# Fitting a helical minibinder to a GAF domain

How can a small helical protein grip a surface that mixes charged side chains with nonpolar ones? The site on this target, an NLP1-9 GAF domain-containing protein from Planctomycetota, presents acids and bases alongside proline, alanine, methionine and histidine. A binder has to cover the nonpolar parts while leaving the charges either hydrated or paired.

Target sequence: MDSAKMLSTMEGICNQHGWHLGVFYLLEDDRLNCAGQETCIKNPHLRAYQEECKKYKFKKGVGVPGRVWQNQNYEWVNNVQNLDVSEYPRAAPAKTMGIKASLGVPYKQDGNFMGVMEFFNINKVECDSAMVQDIMKKCGG

Starting binder, 73 residues: NKEEVIEQAEKVVEEVKSIGDPEEAYKILSAAYDALEEYPDDPEANELKEKVDELMIEAVKKVAAKQYEEANQ

Predicted structure:
């Protein structure tokens, strides 16, 4: 995977659409692992959440990253504050950090699924189909 | 003012040592962090901000650990 291109894509999406944090979960064998160094932090408070994300390894179908992987389509979370640990394994730290809106999208390079990009906002954000389509296209979809 | 913000942040750093609820600890640390950000060129404020940031990371780790323990009860 071209990590520089992935990071540039993430940074561009965060800047253009106002996301406070972007993280990437790389597919390695049967798990999605947060790369740690491949992140975009636009709100310094969310550094603590980004650090916590490094500890999570998602199986197919588990959490937003796992469901995005399974379905090969985006997942919009209107308000993370309304989810529990069975739906969202990072529920308690996400709630403490004040995270509201979240978007997961499959990331592809040259038609190959590489992993899942996740974006987070501490404000409520309306799901805009034009925004989601733009992000999906930029992520190789 | 700057002196008050630094003094309050130092007090917060000591107070969180005795706060058992990591969510409560995170909230007061976050407020101290925001106050220190108003003085970005002050070396003392910046040093304290780094200490507060480390404690915020620790608090979030404790929140996640508490959730994990509760899920396995």
């Amino acid at each position: 995977m071209d990590s520089a291109k992935m990071l540039s894509t993430m940074e561009g999406i965060c800047n253009q659409h106002g996301w406070h944090l972007g993280v990437f979960y790389l597919l390695e064998d049967d798990r999605l692992n947060c790369a740690g160094q491949e992140t975009c932090i636009k709100n310094p408070h969310l550094r603590a959440y980004q650090e916590e994300c490094k500890k999570y390894k998602f199986k197919k179908g588990v959490g937003v990253p796992g469901r995005v992987w399974q379905n090969q389509n985006y997942e919009w979370v209107n308000n993370v504050q309304n989810l529990d640990v069975s739906e969202y394994p990072r529920a308690a730290p996400a709630k403490t950090m004040g995270i509201k809106a979240s978007l997961g999208v499959p990331y592809k390079q040259d038609g190959n699924f590489m992993g899942v990009m996740e974006f987070f906002n501490i404000n409520k954000v309306e799901c805009d189909s034009a925004m989601v389509q733009d992000i999906m296209k930029k992520c190789g979809g | 003012n700057k002196e008050e913000v630094i003094e309050q942040a130092e007090k917060v750093v000591e107070e969180v040592k005795s706060i058992g609820d990591p969510e409560e600890a995170y909230k007061i640390l976050s407020a101290a962090y925001d106050a220190l950000e108003e003085y970005p060129d002050d070396p003392e404020a910046n040093e304290l901000k780094e200490k507060v940031d480390e404690l915020m990371i620790e608090a979030v780790k404790k929140v996640a650990a508490k959730q994990y323990e509760e899920a396995n009860q």

The starting binder meets the target with its second and third helices. All structures and binding changes described here are computed, not measured. Every change is made in the binder, and each variant is compared with the parent, the best design up to that point.

## Variant 1

Is Asp53Glu/Met56Ser predicted to be the better binder?

No, it is predicted to be worse, and it has no reliable docked structure. In the parent's third helix, Asp53 grazes target Arg47 and Met56 rests against target His45. Serine probably offers the histidine too little surface, but the longer acid could also be responsible. The parent stays.

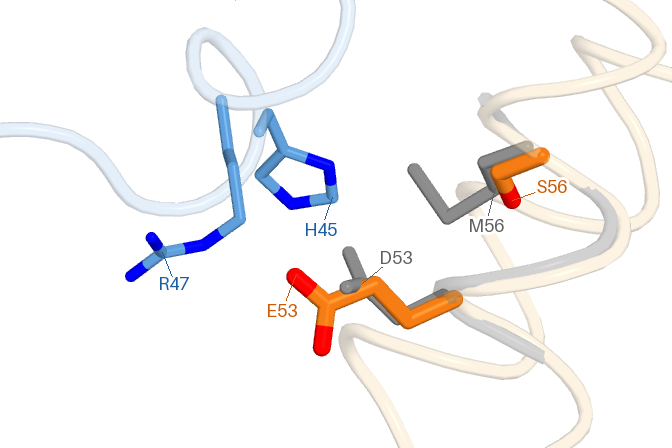
Asp53Glu/Met56Ser laid onto the parent's pose by target His45 and Arg47, with old side chains gray, new ones orange and target residues blue. Here and below, any dashes link polar atoms that lie close in one sampled model; some don't hold up in repeat predictions, and the text doesn't count them.

## Variant 2

Say we put Lys61Ala into the binder. Is the prediction a gain, a loss or no real change?

A large gain. Lys61, on helix 3, lies against target Lys55, putting two positive charges close together. Alanine only brushes that lysine and target Glu52, while binder Val60 now reaches target Met97. Relief of charge repulsion or crowding is a likely explanation. This variant becomes the parent.

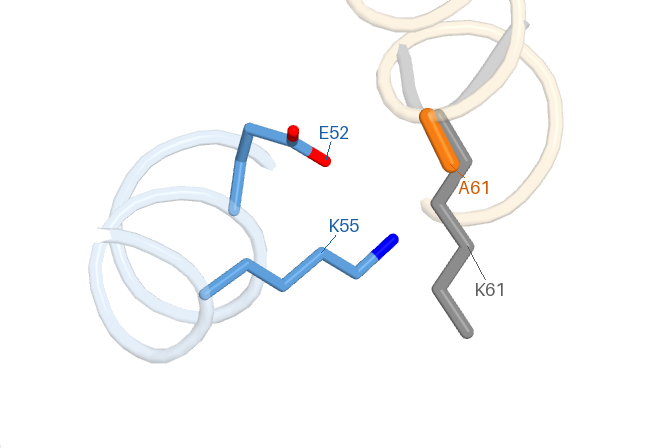
Lys61Ala beside target Glu52 and Lys55.

## Variant 3

How is Ile57Val predicted to alter the interaction?

It leaves it about the same. Valine, one carbon smaller, meets target Ala48 and Glu51 from helix 3 just as isoleucine does, so the extra methyl group seems to add little. The parent keeps Ile57.

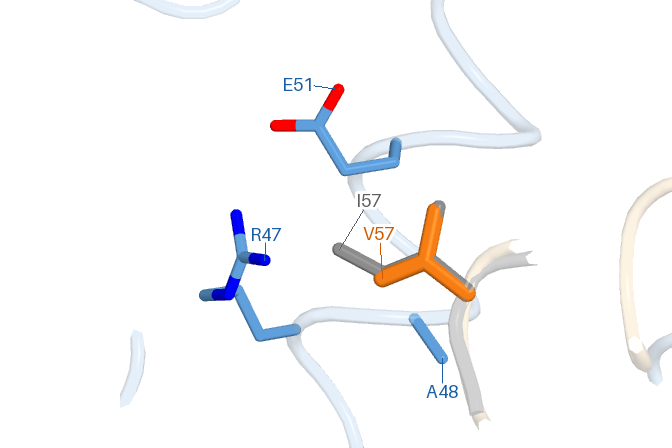
Ile57Val near target Arg47, Ala48 and Glu51.

## Variant 4

Tyr33Ala would impair predicted recognition of the target. True?

True, and severely. Tyr33, on helix 2, covers target Pro44 and His45, and with alanine no convincing complex emerges. Proline and histidine rings both pair well with an aromatic face, which a methyl group is unlikely to replace. Tyr33 stays.

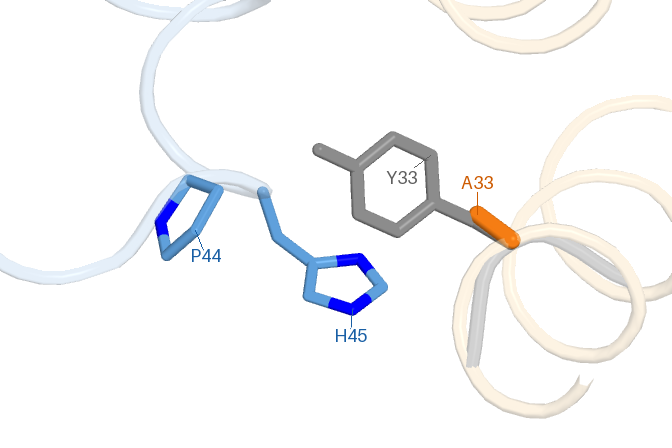
Tyr33Ala laid onto the parent's pose at target Pro44 and His45.

## Variant 5

True or false: Glu4Gln/Ser30Lys strengthens predicted binding?

False; predicted binding gets weaker. Ser30, on helix 2, hydrogen-bonds to target His45, whereas lysine simply lies against it. Position 4, on helix 1, has no lasting target contact in either form. The lost hydrogen bond may matter, but the two changes are not separated, and neither is kept.

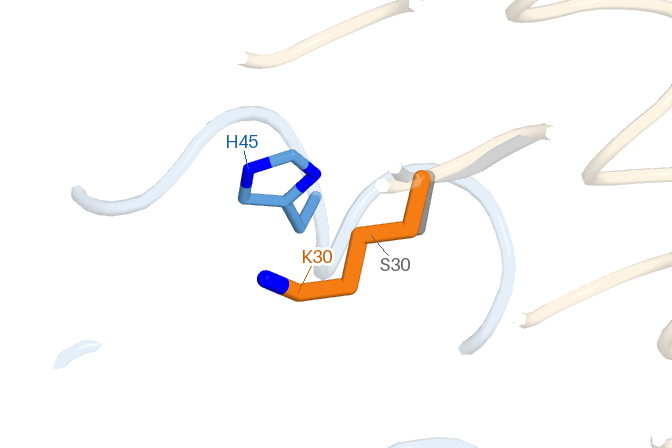
Ser30Lys next to target His45.

## Variant 6

Is Ile57Leu/Ala64Gly predicted to bind better than the parent?

No, far worse. Leucine adds target Arg47 to the existing contacts with Ala48 and Glu51. Further along helix 3, glycine nearly loses alanine's contact with target Glu52 and Pro93. Binder Glu23 reaches target Thr96, but binder Ser30 loses its hydrogen bond to target His45. Leucine's different branching might shift the fit, though neither change can be blamed individually. The parent stands.

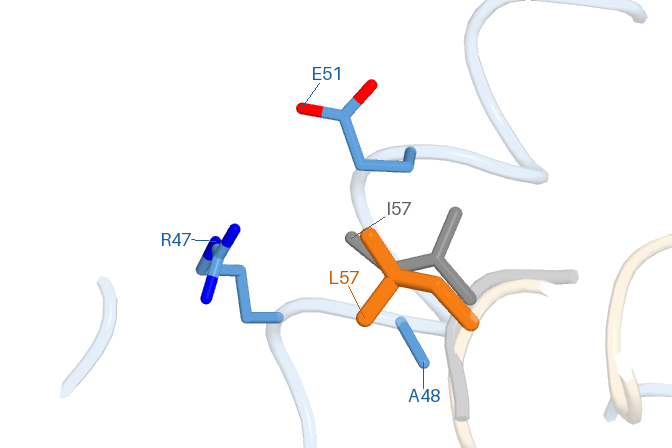
Ile57Leu among target Arg47, Ala48 and Glu51.

## Variant 7

Suppose we introduce Tyr33Phe/Val60Ile/Ala64Gly. Should we expect a gain, a loss or no real change?

A predicted gain. Phenylalanine still covers target Pro44 and His45, suggesting that the ring matters more than the hydroxyl. Ile60 keeps valine's contacts with target Ala48, Glu52 and Met97 and adds Thr96, which binder Glu23 also reaches. Gly64 only skims target Glu52, Tyr56 and Pro93.

Fuller nonpolar packing at position 60 is a plausible benefit, but the credit belongs to the set. Gly64, also present in the previous variant, is evidently tolerated in this company. All three changes carry forward.

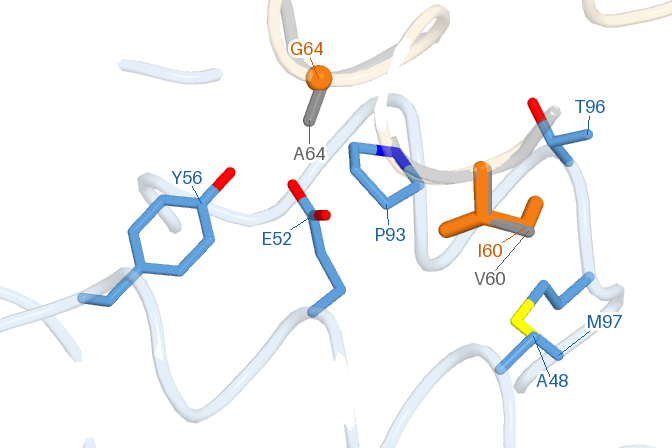
Val60Ile/Ala64Gly facing target Ala48, Glu52, Tyr56, Pro93, Thr96 and Met97.

## Variant 8

What is Ser30Lys/Ile57Val predicted to do to the interaction?

It enhances it. Lys30 again trades a hydrogen bond for packing against target His45, and binder Asp34 also loses its hydrogen bond to that residue. Val57 keeps target Ala48 and Glu51 but releases Arg47, which forms a new salt bridge with binder Glu54.

The smaller valine may leave the arginine room to pair. Yet Ile57Val was neutral earlier and Ser30Lys belonged to a weaker variant, so context appears to matter. Both changes enter the parent.

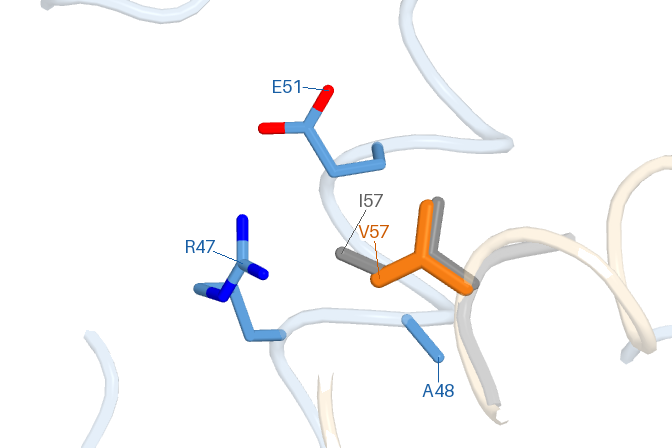
Ile57Val alongside target Arg47, Ala48 and Glu51.

## Variant 9

Lys30Tyr would harm predicted recognition. Is that true?

Yes, recognition is predicted to suffer. Tyrosine touches target His45 as lysine does, but binder Met56 loses its contact there. A rigid ring may fit this shared space less well than a flexible chain. Lys30 remains.

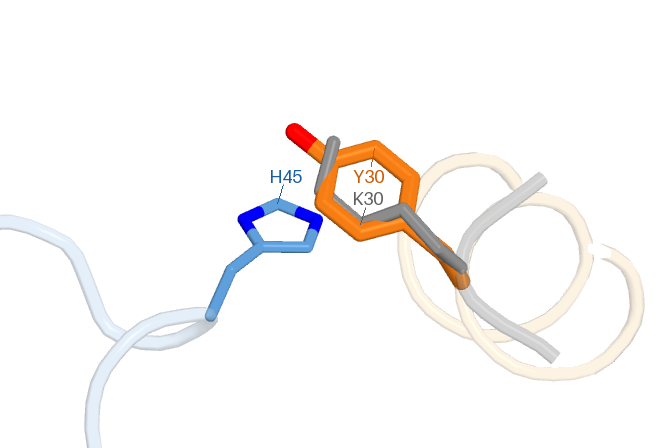
Lys30Tyr against target His45.

## Variant 10

True or false: Glu38Leu/Asp53Ser improves predicted binding?

False; it is predicted to be much weaker, with no dependable binding geometry. In this parent Asp53 forms a salt bridge with target Arg47, which neutral serine cannot do. Glu38, on helix 2, has no persistent target contact, although replacing it could affect the binder itself. Both changes are dropped.

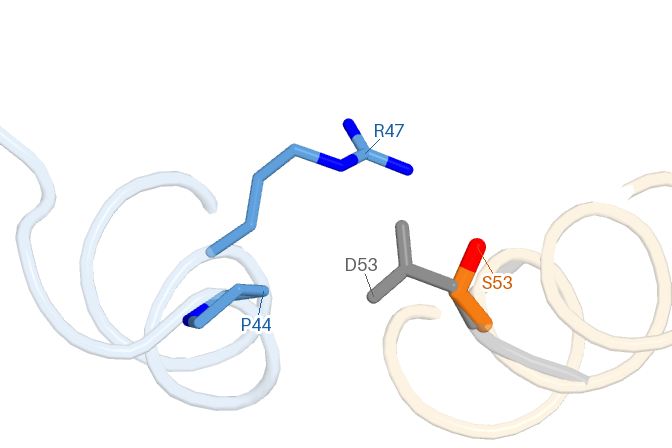
Asp53Ser laid onto the parent's pose near target Pro44 and Arg47.

## Variant 11

Is Glu23Phe/Tyr26Leu predicted to be an improvement?

No, it is far worse in the prediction, and its placement is uncertain. On the parent's helix 2, Glu23 touches target Thr96, while Tyr26 covers Thr96 and Met97. Methionine packs well against aromatic rings, so leucine may be a poor substitute, or the new phenylalanine may crowd the patch. The parent is retained.

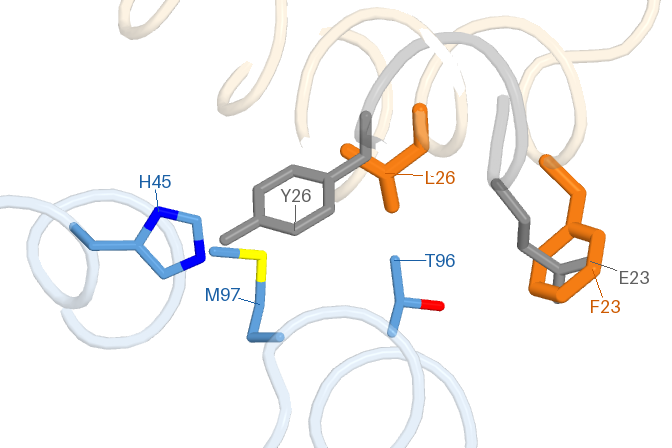
Glu23Phe/Tyr26Leu near target His45, Thr96 and Met97.

## Variant 12

Say we make Asp53Ser alone. Does predicted binding rise, fall or hold?

It falls. Serine scarcely reaches target Arg47, and the salt bridges from binder positions 53 and 54 both disappear. This isolated change suggests that Asp53 helps hold the arginine where both acids can engage it. The loss is smaller than in variant 10, so Glu38Leu probably adds a cost there. Asp53 stays.

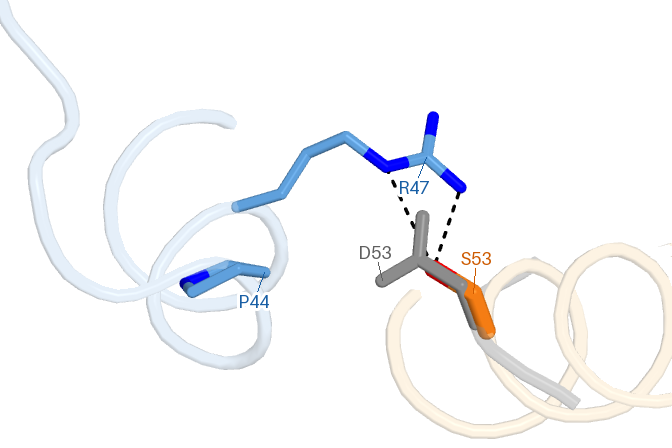
Asp53Ser beside target Pro44 and Arg47.

## Variant 13

How does Gly64Lys affect the predicted interaction?

It diminishes it sharply, leaving no trustworthy pose. Gly64 sits just within reach of target Glu52, Tyr56 and Pro93. Lysine could in principle pair with the glutamate, but there is probably too little room for its long side chain. The parent keeps glycine.

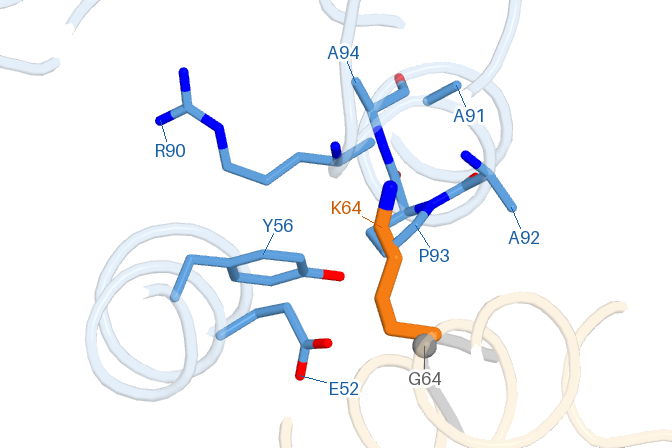
Gly64Lys laid onto the parent's pose by target Glu52, Tyr56 and the stretch from Arg90 to Ala94.

## Variant 14

Asp21Ser/Glu50Gln/Asp53Ser would impair predicted recognition. True?

True, and greatly; the complex cannot be modelled with confidence. Asp53Ser again removes a salt-bridge partner of target Arg47. Neither Asp21, in a loop, nor Glu50, on helix 3, holds a steady target contact, so contacts do not explain why this fares worse than Asp53Ser alone. None of the changes is kept.

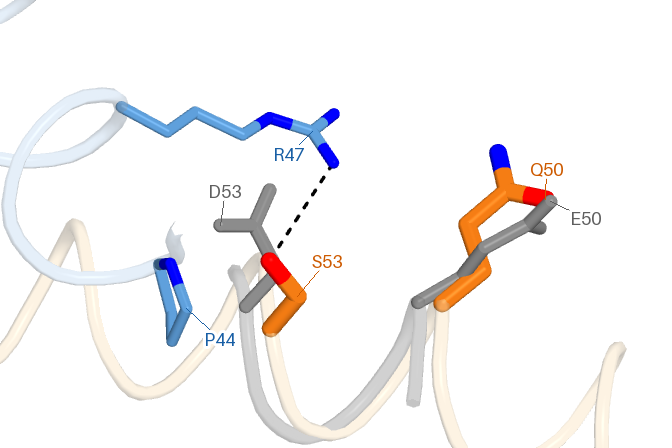
Glu50Gln/Asp53Ser near target Pro44 and Arg47.

## Variant 15

True or false: Lys30His strengthens the modelled interaction?

False; predicted binding weakens. Histidine preserves the packing against target His45, and binder Asp34 even regains its hydrogen bond to that residue. The contacts do not account for the loss, though this is the second ring to do worse than lysine here. Lys30 is retained.

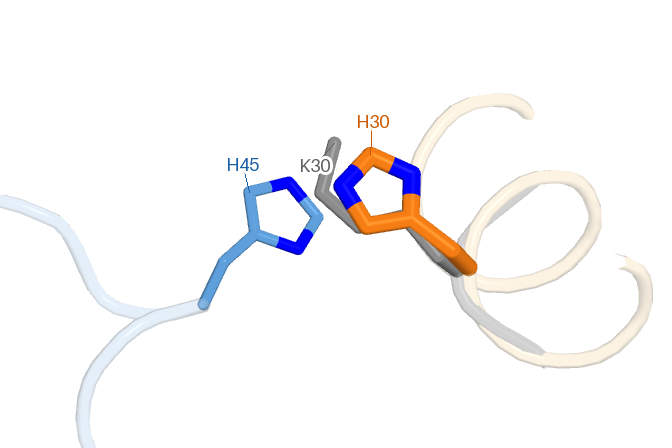
Lys30His next to target His45.

## Variant 16

Is Glu54Asp/Tyr68Arg predicted to outperform the parent?

Yes, it is predicted to bind better. The shorter Asp54 keeps the salt bridge to target Arg47. Late in helix 3, Tyr68 has no stable target contact, whereas arginine lies along target Glu52, Lys55 and Tyr56 and forms a salt bridge with Glu52.

Elsewhere, binder Glu37 hydrogen-bonds to target His45, and binder Val57 and Ala71 reach target Arg47 and Tyr56, respectively. In exchange, binder Met56, Val63 and Gln67 lose their links to target His45, Thr96 and the Pro89 backbone, in that order. The new charge pair is the likeliest benefit, although Tyr68Arg is not tested alone. Both changes carry forward.

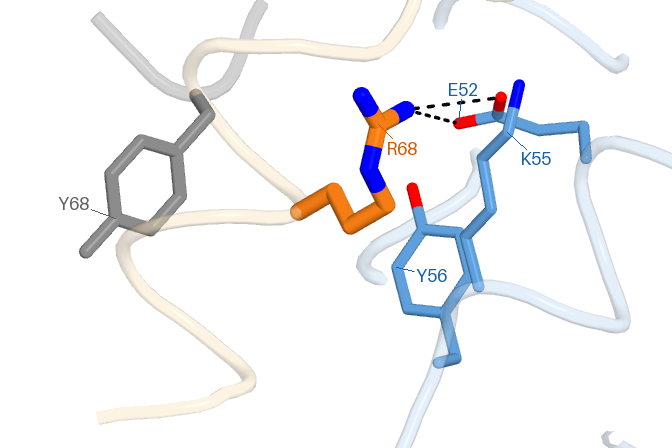
Tyr68Arg at target Glu52, Lys55 and Tyr56, with the old binder laid onto the new pose.

## Variant 17

Suppose we add Leu55Gly/Gly64Ala. Is the forecast a gain, a loss or no real change?

A large predicted loss. Ala64 turns glycine's glancing contact with target Glu52 and Pro93 into real packing. However, binder Arg68 no longer packs against target Glu52 and Lys55, and binder Glu37 loses its hydrogen bond to target His45.

Binder position 55 makes no sustained target contact with either residue, but glycine there could destabilize helix 3. Since earlier parents accommodate Ala64, the methyl group cannot simply be assumed to be the cause. The parent stays.

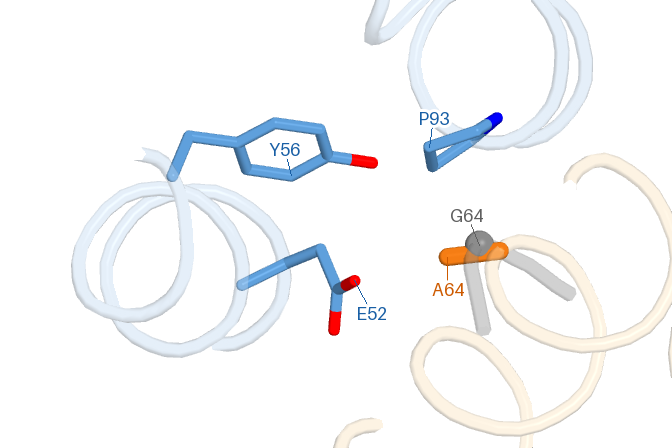
Gly64Ala facing target Glu52, Tyr56 and Pro93.

## What this target asks of a binder

The best design is variant 16, which has a confidently modelled interface and is predicted to bind far better than the start. It carries Ser30Lys/Tyr33Phe/Glu54Asp/Ile57Val/Val60Ile/Lys61Ala/Ala64Gly/Tyr68Arg.

Final binder: NKEEVIEQAEKVVEEVKSIGDPEEAYKILKAAFDALEEYPDDPEANELKEKVDDLMVEAIAKVGAKQREEANQ

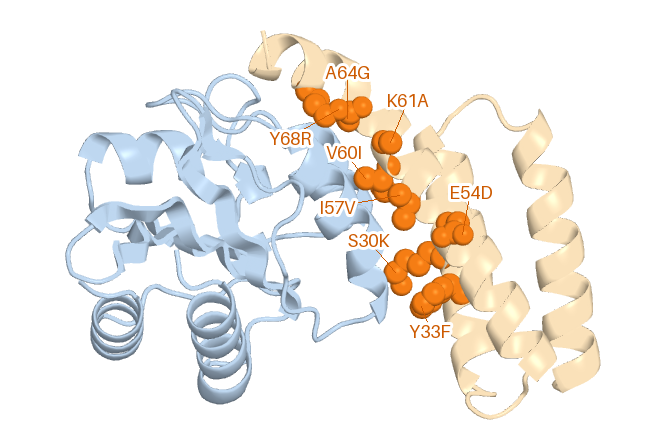
The final complex, with the target pale blue, the binder pale orange and side chains that differ from the start as orange spheres.

On binder helix 2, the predictions favor an aromatic ring at position 33 over target Pro44 and His45. Lysine at 30 does better than tyrosine or histidine, while binder Asp34 and Glu37 supply hydrogen bonds to target His45. Binder Glu23 and Tyr26 are best kept by the target's Thr96–Met97 patch, though they are tested only together.

On helix 3, the predictions favor acids at 53 and 54 for target Arg47, branched nonpolar side chains at 57 and 60 around target Ala48, small residues at 61 and 64, and arginine at 68 for target Glu52. Binder Val63 and Gln67 and the C-terminal residues extend the modelled interface but remain untested. Of the favored changes, only Lys61Ala earns its gain alone.

The predictions argue against lysine at binder position 61 or 64, removing the ring at 33 and neutralizing Asp53. They also suggest caution with residues that do not touch the target, since every variant that alters binder position 4, 21, 38, 50 or 55 fares worse, though always alongside an interface change.